Researcher: The target is a RelE/ParE family toxin from a type II toxin-antitoxin system of Betaproteobacteria. The site spans its N-terminal strand and nearby helices, and the binder is a nanobody.

Target: MNLVVEAQAQAELNDARDYYLEHASANIARAFLEQFERAVNLLRMHPALGTPVSARLRKLPLRRFPYWLIYRLHGETLSILAVAHQRRRPGYWSRWR

Starting nanobody: DVQLVESGGGLVQAGGSLRVSCAASGRSISDFYMGWFRQAPGKEREFVAAINANGGIKYYADSVKGRFTISRDSAKNTVYLQMNSLKPEDTAVYYCAAVEKRRGFFSNNPKDIDYWGQGTQVTVSS

Predicted complex (target, then binder):
Amino acid sequence: MNLVVEAQAQAELNDARDYYLEHASANIARAFLEQFERAVNLLRMHPALGTPVSARLRKLPLRRFPYWLIYRLHGETLSILAVAHQRRRPGYWSRWR
Amino acid sequence: DVQLVESGGGLVQAGGSLRVSCAASGRSISDFYMGWFRQAPGKEREFVAAINANGGIKYYADSVKGRFTISRDSAKNTVYLQMNSLKPEDTAVYYCAAVEKRRGFFSNNPKDIDYWGQGTQVTVSS
């Protein structure tokens, strides 16, 4: 299975890391990133673990941090499409197939 | 601390393929998020691809997604970028980059890169 983090999700990861560096600590920013990678590895093993949000999209919450991983499986590729703060509106990624 | 040496650049026709390599020495690539950036004349150095320290997670710029594949070979302490369906817009110097894994994951911002290679030229002719 090929696992890819898409550009929007990459930008959101960098933004979240920077947020925690500025407003918390380097240790908390690292913990956030560790929870992200843990969740992605879990999805590699169990792609259907997340809750469906549309025909092709699922969401999985990060442990300890208020973020959703928005993802899809297409063929042999699992794509992380967004890393969305839970208080953000879901509209921008709901248009993705 | 870690030395990065790129190789495999060259001239290739549009639609062709090329693989560039980044051999690391001094430390294991398992200590780093490894990646590739590129810089065309007159442009800023831009992110191309990255792979996390254990090789399970790959990141791509939109402009290369579906055409380029990043991979690593721990036994050779080497990271590769397989470039398929090359376009003239891919013409650039390709730089290997490393970020200490203790920072958590890759960065697609050149200012966050801990170590750079010297670059290898890739030229795609029409």

Modeller: Nothing here has been made or tested; structures and binding effects alike are predictions. Numbering is sequential along each chain, not by an antibody scheme. Swaps are always in the nanobody, and the partners they touch belong to the target.

Researcher: In the starting design, CDR2's Tyr59 packs against target Val5 and Gln10, and CDR3's Phe105 against Arg17 and Leu33. How well does Y59F/F105Y bind?

Modeller: Probably far less well, with no reliable pose. One ring loses a hydroxyl and the other gains one; either could be responsible.

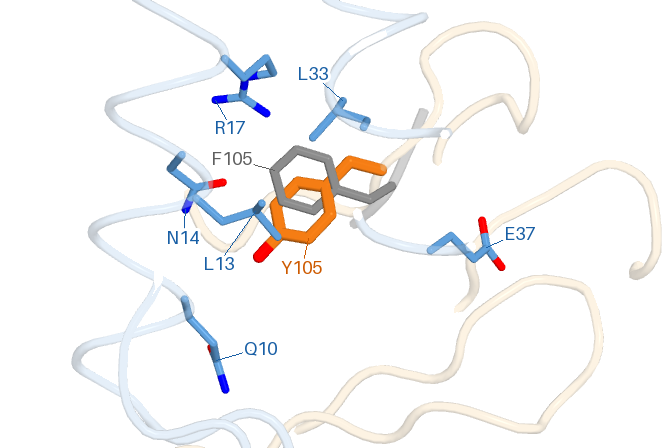
F105Y near target Arg17 and Leu33, with old side chains gray, new ones orange and target residues blue. The close-ups each come from a single predicted structure, whose polar contacts are dashed; a bond that most other predictions lack is treated as absent in the text.

Researcher: Does Y59L/G104L raise, lower or preserve binding? Tyr59 rests on Val5 and Gln10; Gly104, in CDR3, grazes Leu33.

Modeller: It lowers predicted binding sharply, leaving the pose uncertain. Leucine may fill the ring's space poorly, or crowd the loop at 104.

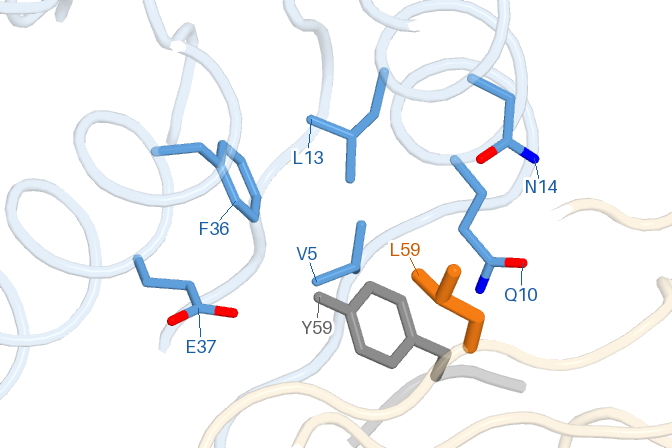
Y59L near target Val5 and Gln10.

Researcher: In CDR2, Gly56's backbone hydrogen-bonds to Arg44, and Lys58's pairs with Val5's. Is G56P/K58R/G104S, which also replaces the glycine beside Leu33, worse?

Modeller: Yes, it is predicted to be worse, with no dependable pose. Proline restricts the backbone and might distort CDR2, though it isn't isolated.

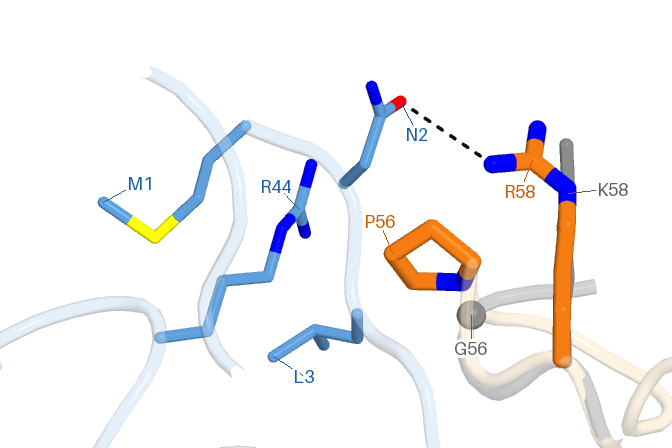
G56P and K58R near target Leu3 and Arg44.

Researcher: Gly104 brushes Leu33, Phe105 covers Arg17 and Leu33, and Phe106 lies on Gln10. Is binding lower or higher after G104E/F105N/F106I?

Modeller: Much lower in the prediction, and no clear pose emerges. Removing two neighbouring rings plausibly costs CDR3 much of its packing.

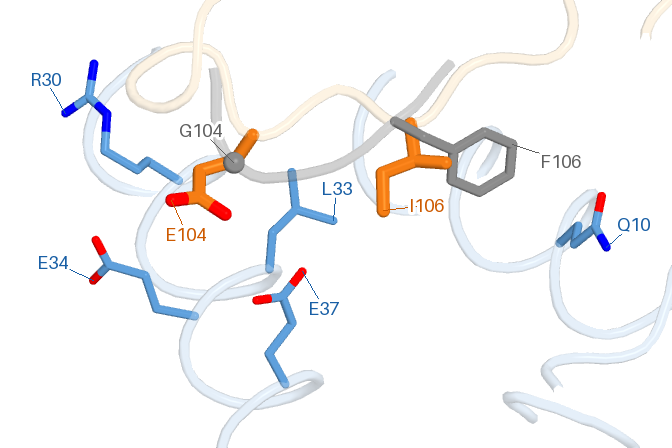
G104E and F106I overlaid near target Gln10, Leu33 and Glu34.

Researcher: In CDR3, Arg103 has no lasting contact, while Asn108 hydrogen-bonds to Asn14. How does R103K/N108V fare?

Modeller: It probably binds far less well, and its placement is uncertain. Valine's side chain cannot hydrogen-bond, making it the likelier cause.

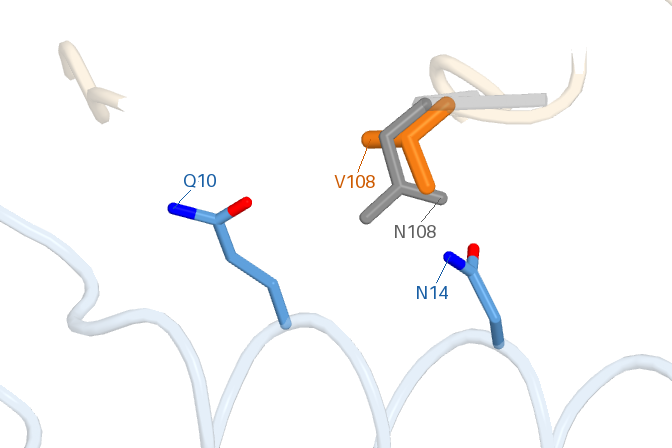
N108V overlaid near target Gln10 and Asn14.

Researcher: F105H/N109R replaces the ring on Arg17 and Leu33, and a CDR3 asparagine without a steady partner. What happens to binding?

Modeller: The prediction raises it greatly, so this becomes the working design. His105 keeps Leu33, while Arg109 packs on Asn14 and forms a salt bridge with Asp18, despite nearby Arg17. Asn108 gains a hydrogen bond to Gln10, and Gly56 loses its bond to Arg44. The new charge pair may help, though the swaps share the credit.

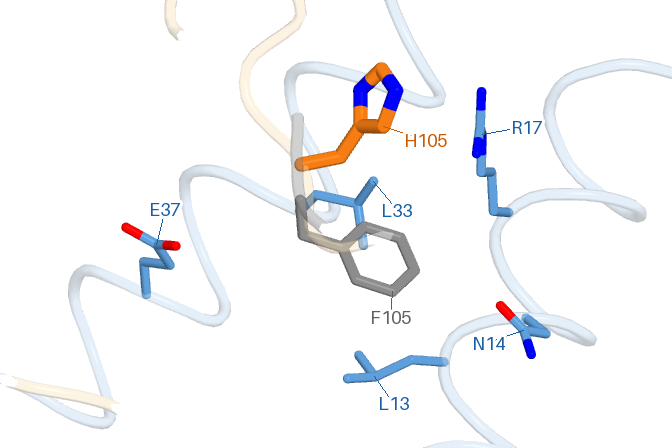
F105H near target Arg17, Leu33 and Glu37.

Researcher: Tyr33, in CDR1, packs and hydrogen-bonds with Glu37; Tyr59 meets Val5 and Gln10; Gly104 skims Arg30 and Leu33. Is Y33K/Y59F/G104N worse than the working design?

Modeller: Yes, far worse as modelled, without a trustworthy pose. Both mutants carrying Phe59 fare badly, hinting that the hydroxyl matters.

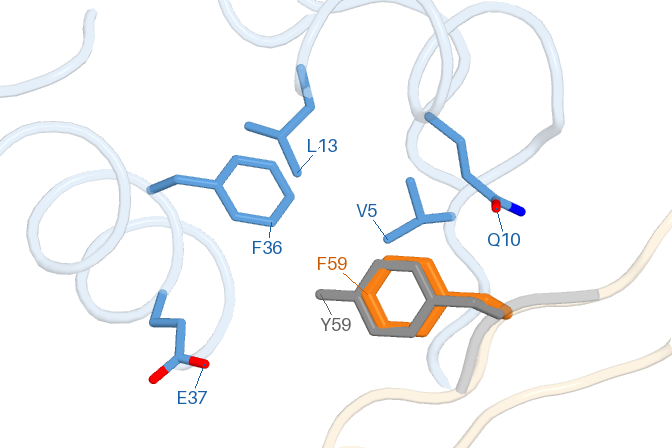
Y59F near target Val5, Gln10 and Glu37.

Researcher: CDR2's Asn54 just reaches Asn41, and Tyr59 sits on Val5 and Gln10. Is binding lower or higher with N54Y/Y59L?

Modeller: Predicted binding is much lower, and the pose is unresolved. Leu59 recurs with a different companion, so suspicion falls on losing the tyrosine.

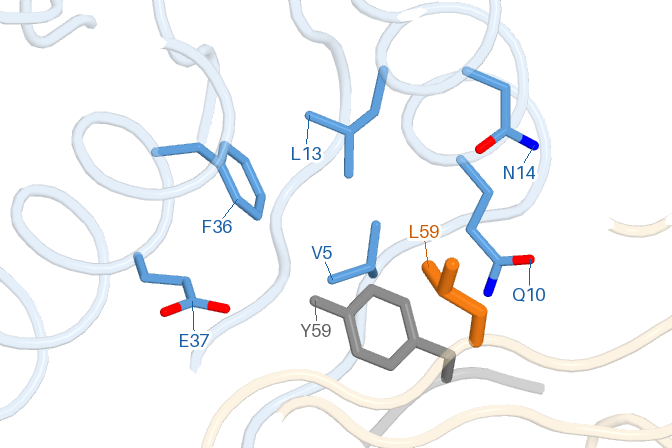
Y59L near target Val5, Gln10 and Phe36.

Researcher: Phe106 packs on Gln10, and Asn108 hydrogen-bonds to Gln10 and Asn14. How well does F106Y/N108S bind?

Modeller: Probably far less well. Tyr106 hydrogen-bonds to Gln10, but Ser108 hardly reaches Asn14. Serine seems too short to bridge the two target amides.

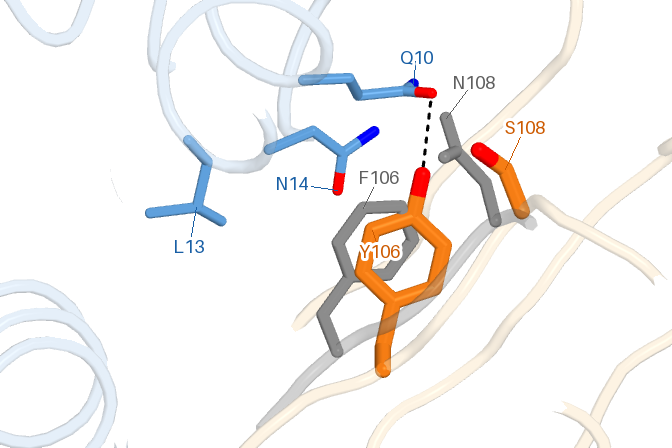
F106Y and N108S near target Gln10, Leu13 and Asn14.

Researcher: Gly56 now lightly touches Leu3 and Arg44, with Tyr59 still against Val5 and Gln10. What does G56R/Y59H do to binding?

Modeller: It is expected to lower it steeply, with no convincing pose. Arg56 could repel target Arg44, and histidine may be a poor substitute for the larger tyrosine.

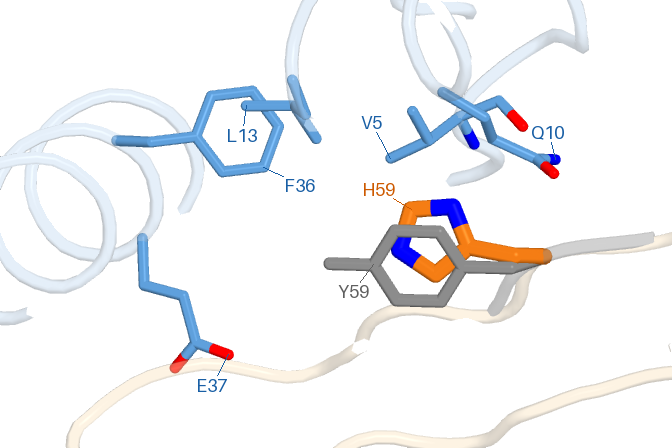
Y59H overlaid near target Val5 and Gln10.

Researcher: Y33F/N108S alters the ring bonded to Glu37 and the amide bonded to Gln10 and Asn14. Is this mutant worse?

Modeller: Yes, it is computed to be far worse. The nanobody docks differently, with Phe33 on Gln10 and Ser108 bonding to Leu3's backbone. The lost hydrogen bonds may have helped hold the original orientation.

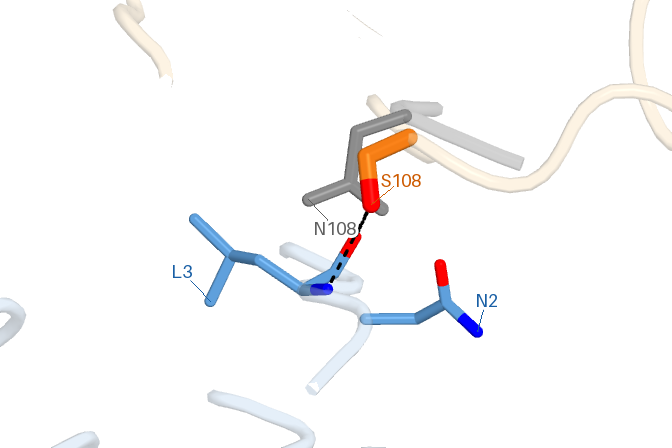
N108S near target Asn2 and Leu3.

Researcher: Gly104 grazes Arg30 and Leu33, and CDR3's Asp112 forms a salt bridge with Arg17. Is binding lower or higher after G104T/D112E?

Modeller: Much higher in the prediction, and both swaps join the working design. Glu112 keeps the bridge, and Thr104 only brushes Arg17 and Leu33. His105 gains packing on Glu34, and Asn52 bonds to Glu37 as Tyr33 leaves it. Threonine may steady the loop, or glutamate's reach may suit the bridge; the contacts don't settle it.

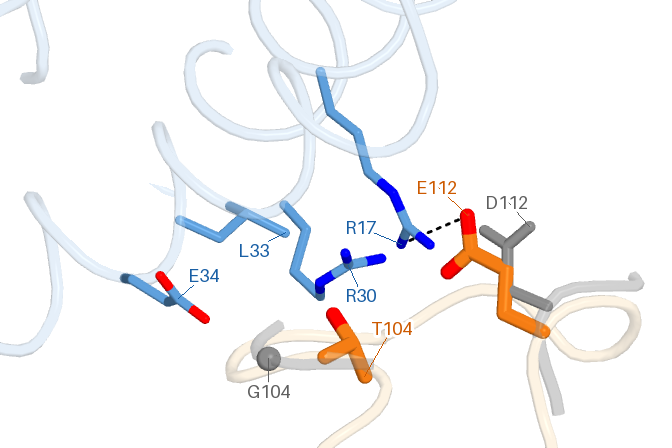
G104T and D112E near target Arg17, Leu33 and Glu34.

Researcher: Asn54 is in slight contact with Asn41 and Arg44, and Gly56 with Leu3 and Arg44. How well does N54S/G56Y bind?

Modeller: Probably about as well as before, so neither swap is kept. Tyr56 packs on Asn41 and Arg44, while Ser54 loses contact. The effects might cancel, or both be small.

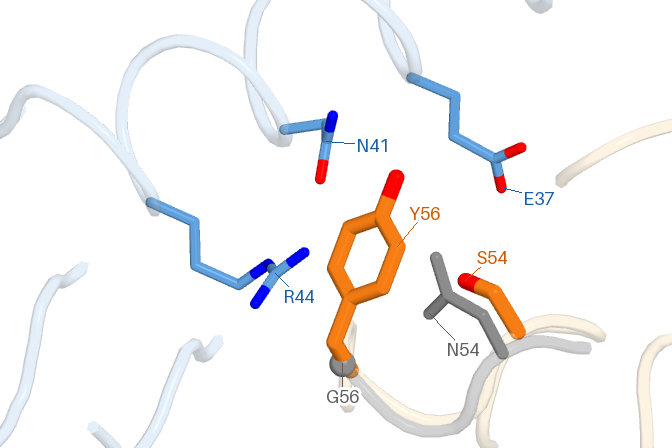
N54S and G56Y near target Asn41 and Arg44.

Researcher: Tyr33 and CDR3's Lys111 have no steady partners, and Gly56 skims Leu3 and Arg44. Does Y33Q/G56Y/K111R raise, lower or preserve binding?

Modeller: It raises predicted binding, and all three carry forward. Tyr56 again covers Asn41 and Arg44, Gln33 and Arg111 make no lasting contact, and Glu112 now lies near like-charged Asp18. The added packing may help, but Tyr56 brings no net gain alongside Ser54, so indirect effects could matter too.

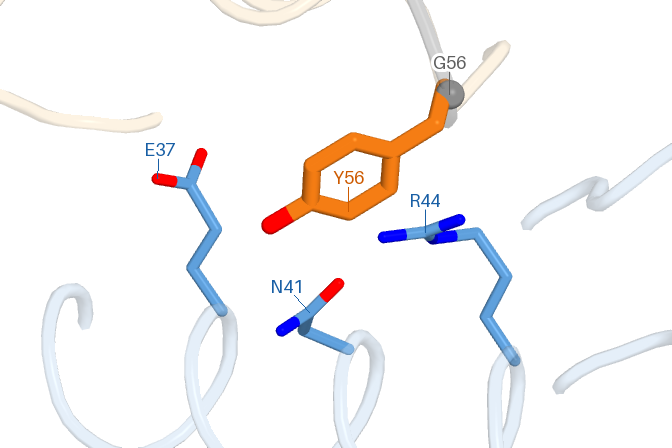
G56Y near target Asn41 and Arg44.

Researcher: CDR2's Ile57 packs against Leu3, Glu37 and Val40, and Lys58 pairs backbones with Leu3 and Val5. Is I57E/K58M worse?

Modeller: Yes, far worse by prediction, with no settled pose. Glutamate would put a charge in a largely greasy patch beside acidic Glu37, probably a bigger disturbance than methionine.

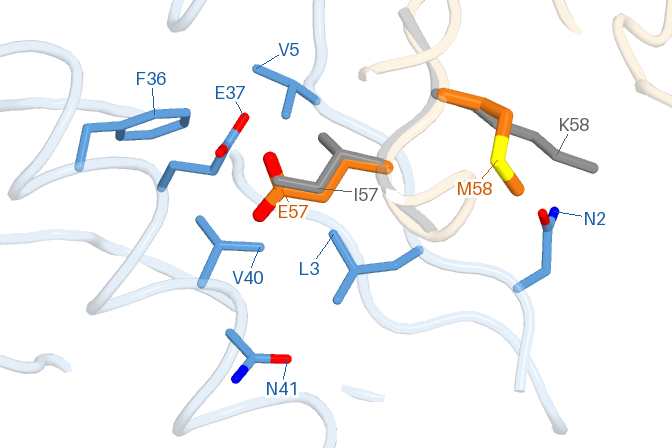
I57E and K58M overlaid near target Leu3, Glu37 and Val40.

Researcher: Thr104 brushes Arg17 and Leu33; Arg109 lies on Asn14, near Arg17, and bridges to Asp18. Is binding lower or higher with T104S/R109Y?

Modeller: Much lower, as modelled. Ser104 grazes Arg30 and Leu33, Tyr109 offers Asp18 only a hydrogen bond, and Asn108 loses Gln10. Some like charges separate, but the missing salt bridge probably outweighs that.

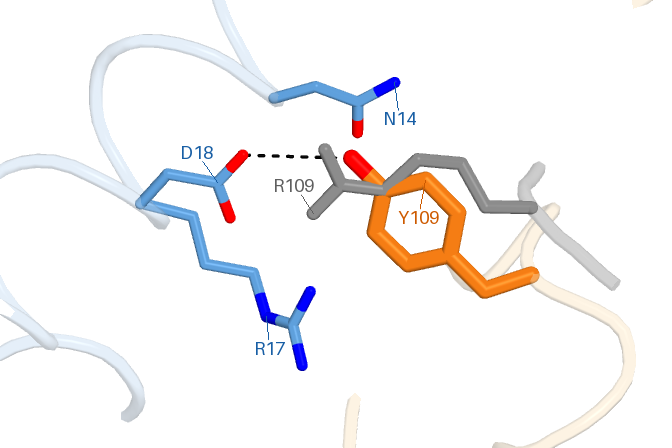
R109Y near target Asn14, Arg17 and Asp18.

Researcher: K58S/Y59A/N108H changes the residue paired with Leu3 and Val5, the ring on Val5 and Gln10, and the amide holding Gln10 and Asn14. How well does it bind?

Modeller: Probably far less well, with no credible pose. Alanine likely leaves a gap, and histidine may not reproduce asparagine's bonds.

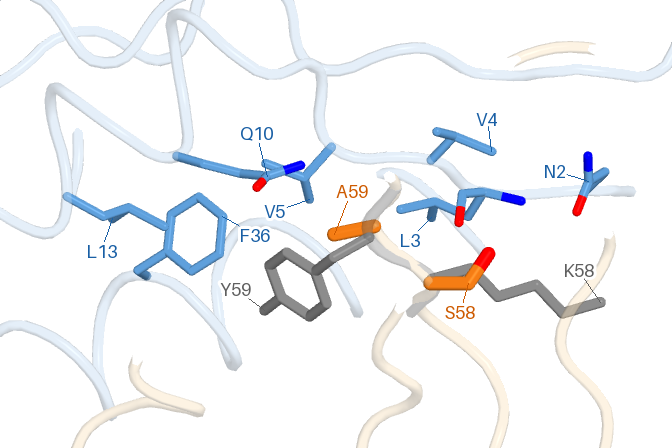
K58S and Y59A overlaid near target Leu3, Val5 and Gln10.

Researcher: Thr104 skims Arg17 and Leu33. His105 packs on Leu33, Glu34 and Glu37, and hydrogen-bonds to the last. What does T104G/H105F, restoring the starting residues, do to binding?

Modeller: It lowers it in the prediction. Phe105 returns to Arg17 and Leu33, and Gly104 brushes Arg30, Leu33 and Glu34. A ring that can hydrogen-bond seems better suited to these glutamates, though glycine may also loosen the loop.

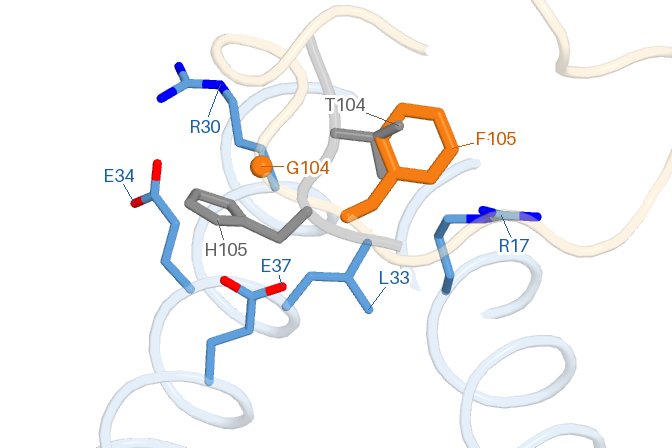
T104G and H105F near target Arg17, Leu33, Glu34 and Glu37.

Researcher: Tyr56 covers Asn41 and Arg44, Lys58 pairs with Leu3 and Val5, and His105 meets Leu33, Glu34 and Glu37. Is Y56Q/K58Y/H105Y worse?

Modeller: No, it is predicted to be about equivalent, and the working design stays. Gln56 packs and hydrogen-bonds with Arg44. Tyr58 keeps the backbone pairing and adds packing on Val4. Tyr105 keeps histidine's partners, adds Arg30 and hydrogen-bonds to Glu34. Each appears to preserve its predecessor's role.

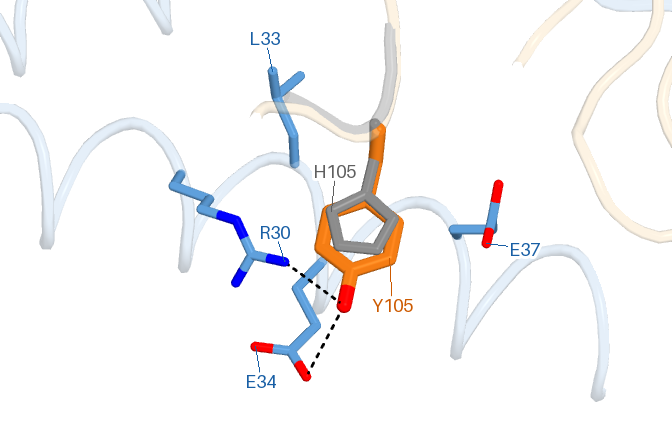
H105Y near target Arg30, Leu33, Glu34 and Glu37.

Researcher: Which design comes out best overall?

Modeller: The one carrying Y33Q/G56Y/G104T/F105H/N109R/K111R/D112E. It is predicted to bind far better than the start, with a confidently modelled interface.

Final nanobody: DVQLVESGGGLVQAGGSLRVSCAASGRSISDFQMGWFRQAPGKEREFVAAINANGYIKYYADSVKGRFTISRDSAKNTVYLQMNSLKPEDTAVYYCAAVEKRRTHFSNRPREIDYWGQGTQVTVSS

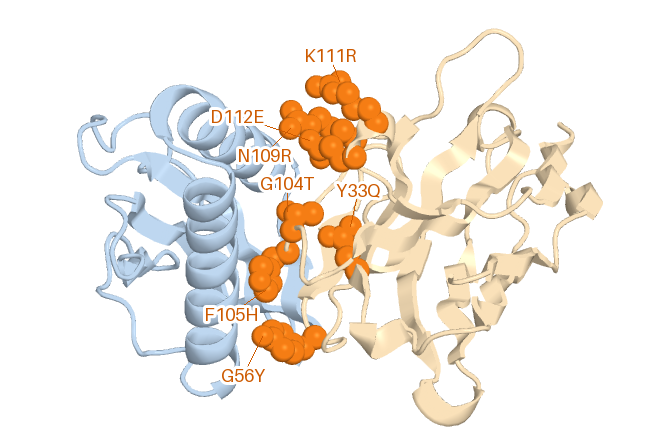
The final complex, target pale blue and nanobody pale orange, with changed side chains as orange spheres.

Researcher: What does this target want from a binder?

Modeller: Along the target's strand, the predictions favor backbone pairing from nanobody position 58, flanked by hydrophobic Ile57 and by Tyr59. Position 56 suits a side chain that lies against Arg44, such as tyrosine or glutamine. Nanobody Asn52 bonds to Glu37, while framework Tyr60 packs on Val4 and Lys65 bridges to Glu6.

In CDR3, they favor a hydrogen-bonding ring at 105 beside Leu33 and the glutamates, Phe106 on Gln10, Leu13 and Leu33, and Asn108 spanning Gln10 and Asn14. Arg109 and Glu112 complement the target's Asp18 and Arg17, and Thr104 accompanies the best design.

They disfavor replacing Tyr59 or Asn108, putting acid at 57, proline or arginine at 56, and losing the charge at 109. Every mutant combines swaps, so these single-position lessons remain inferences.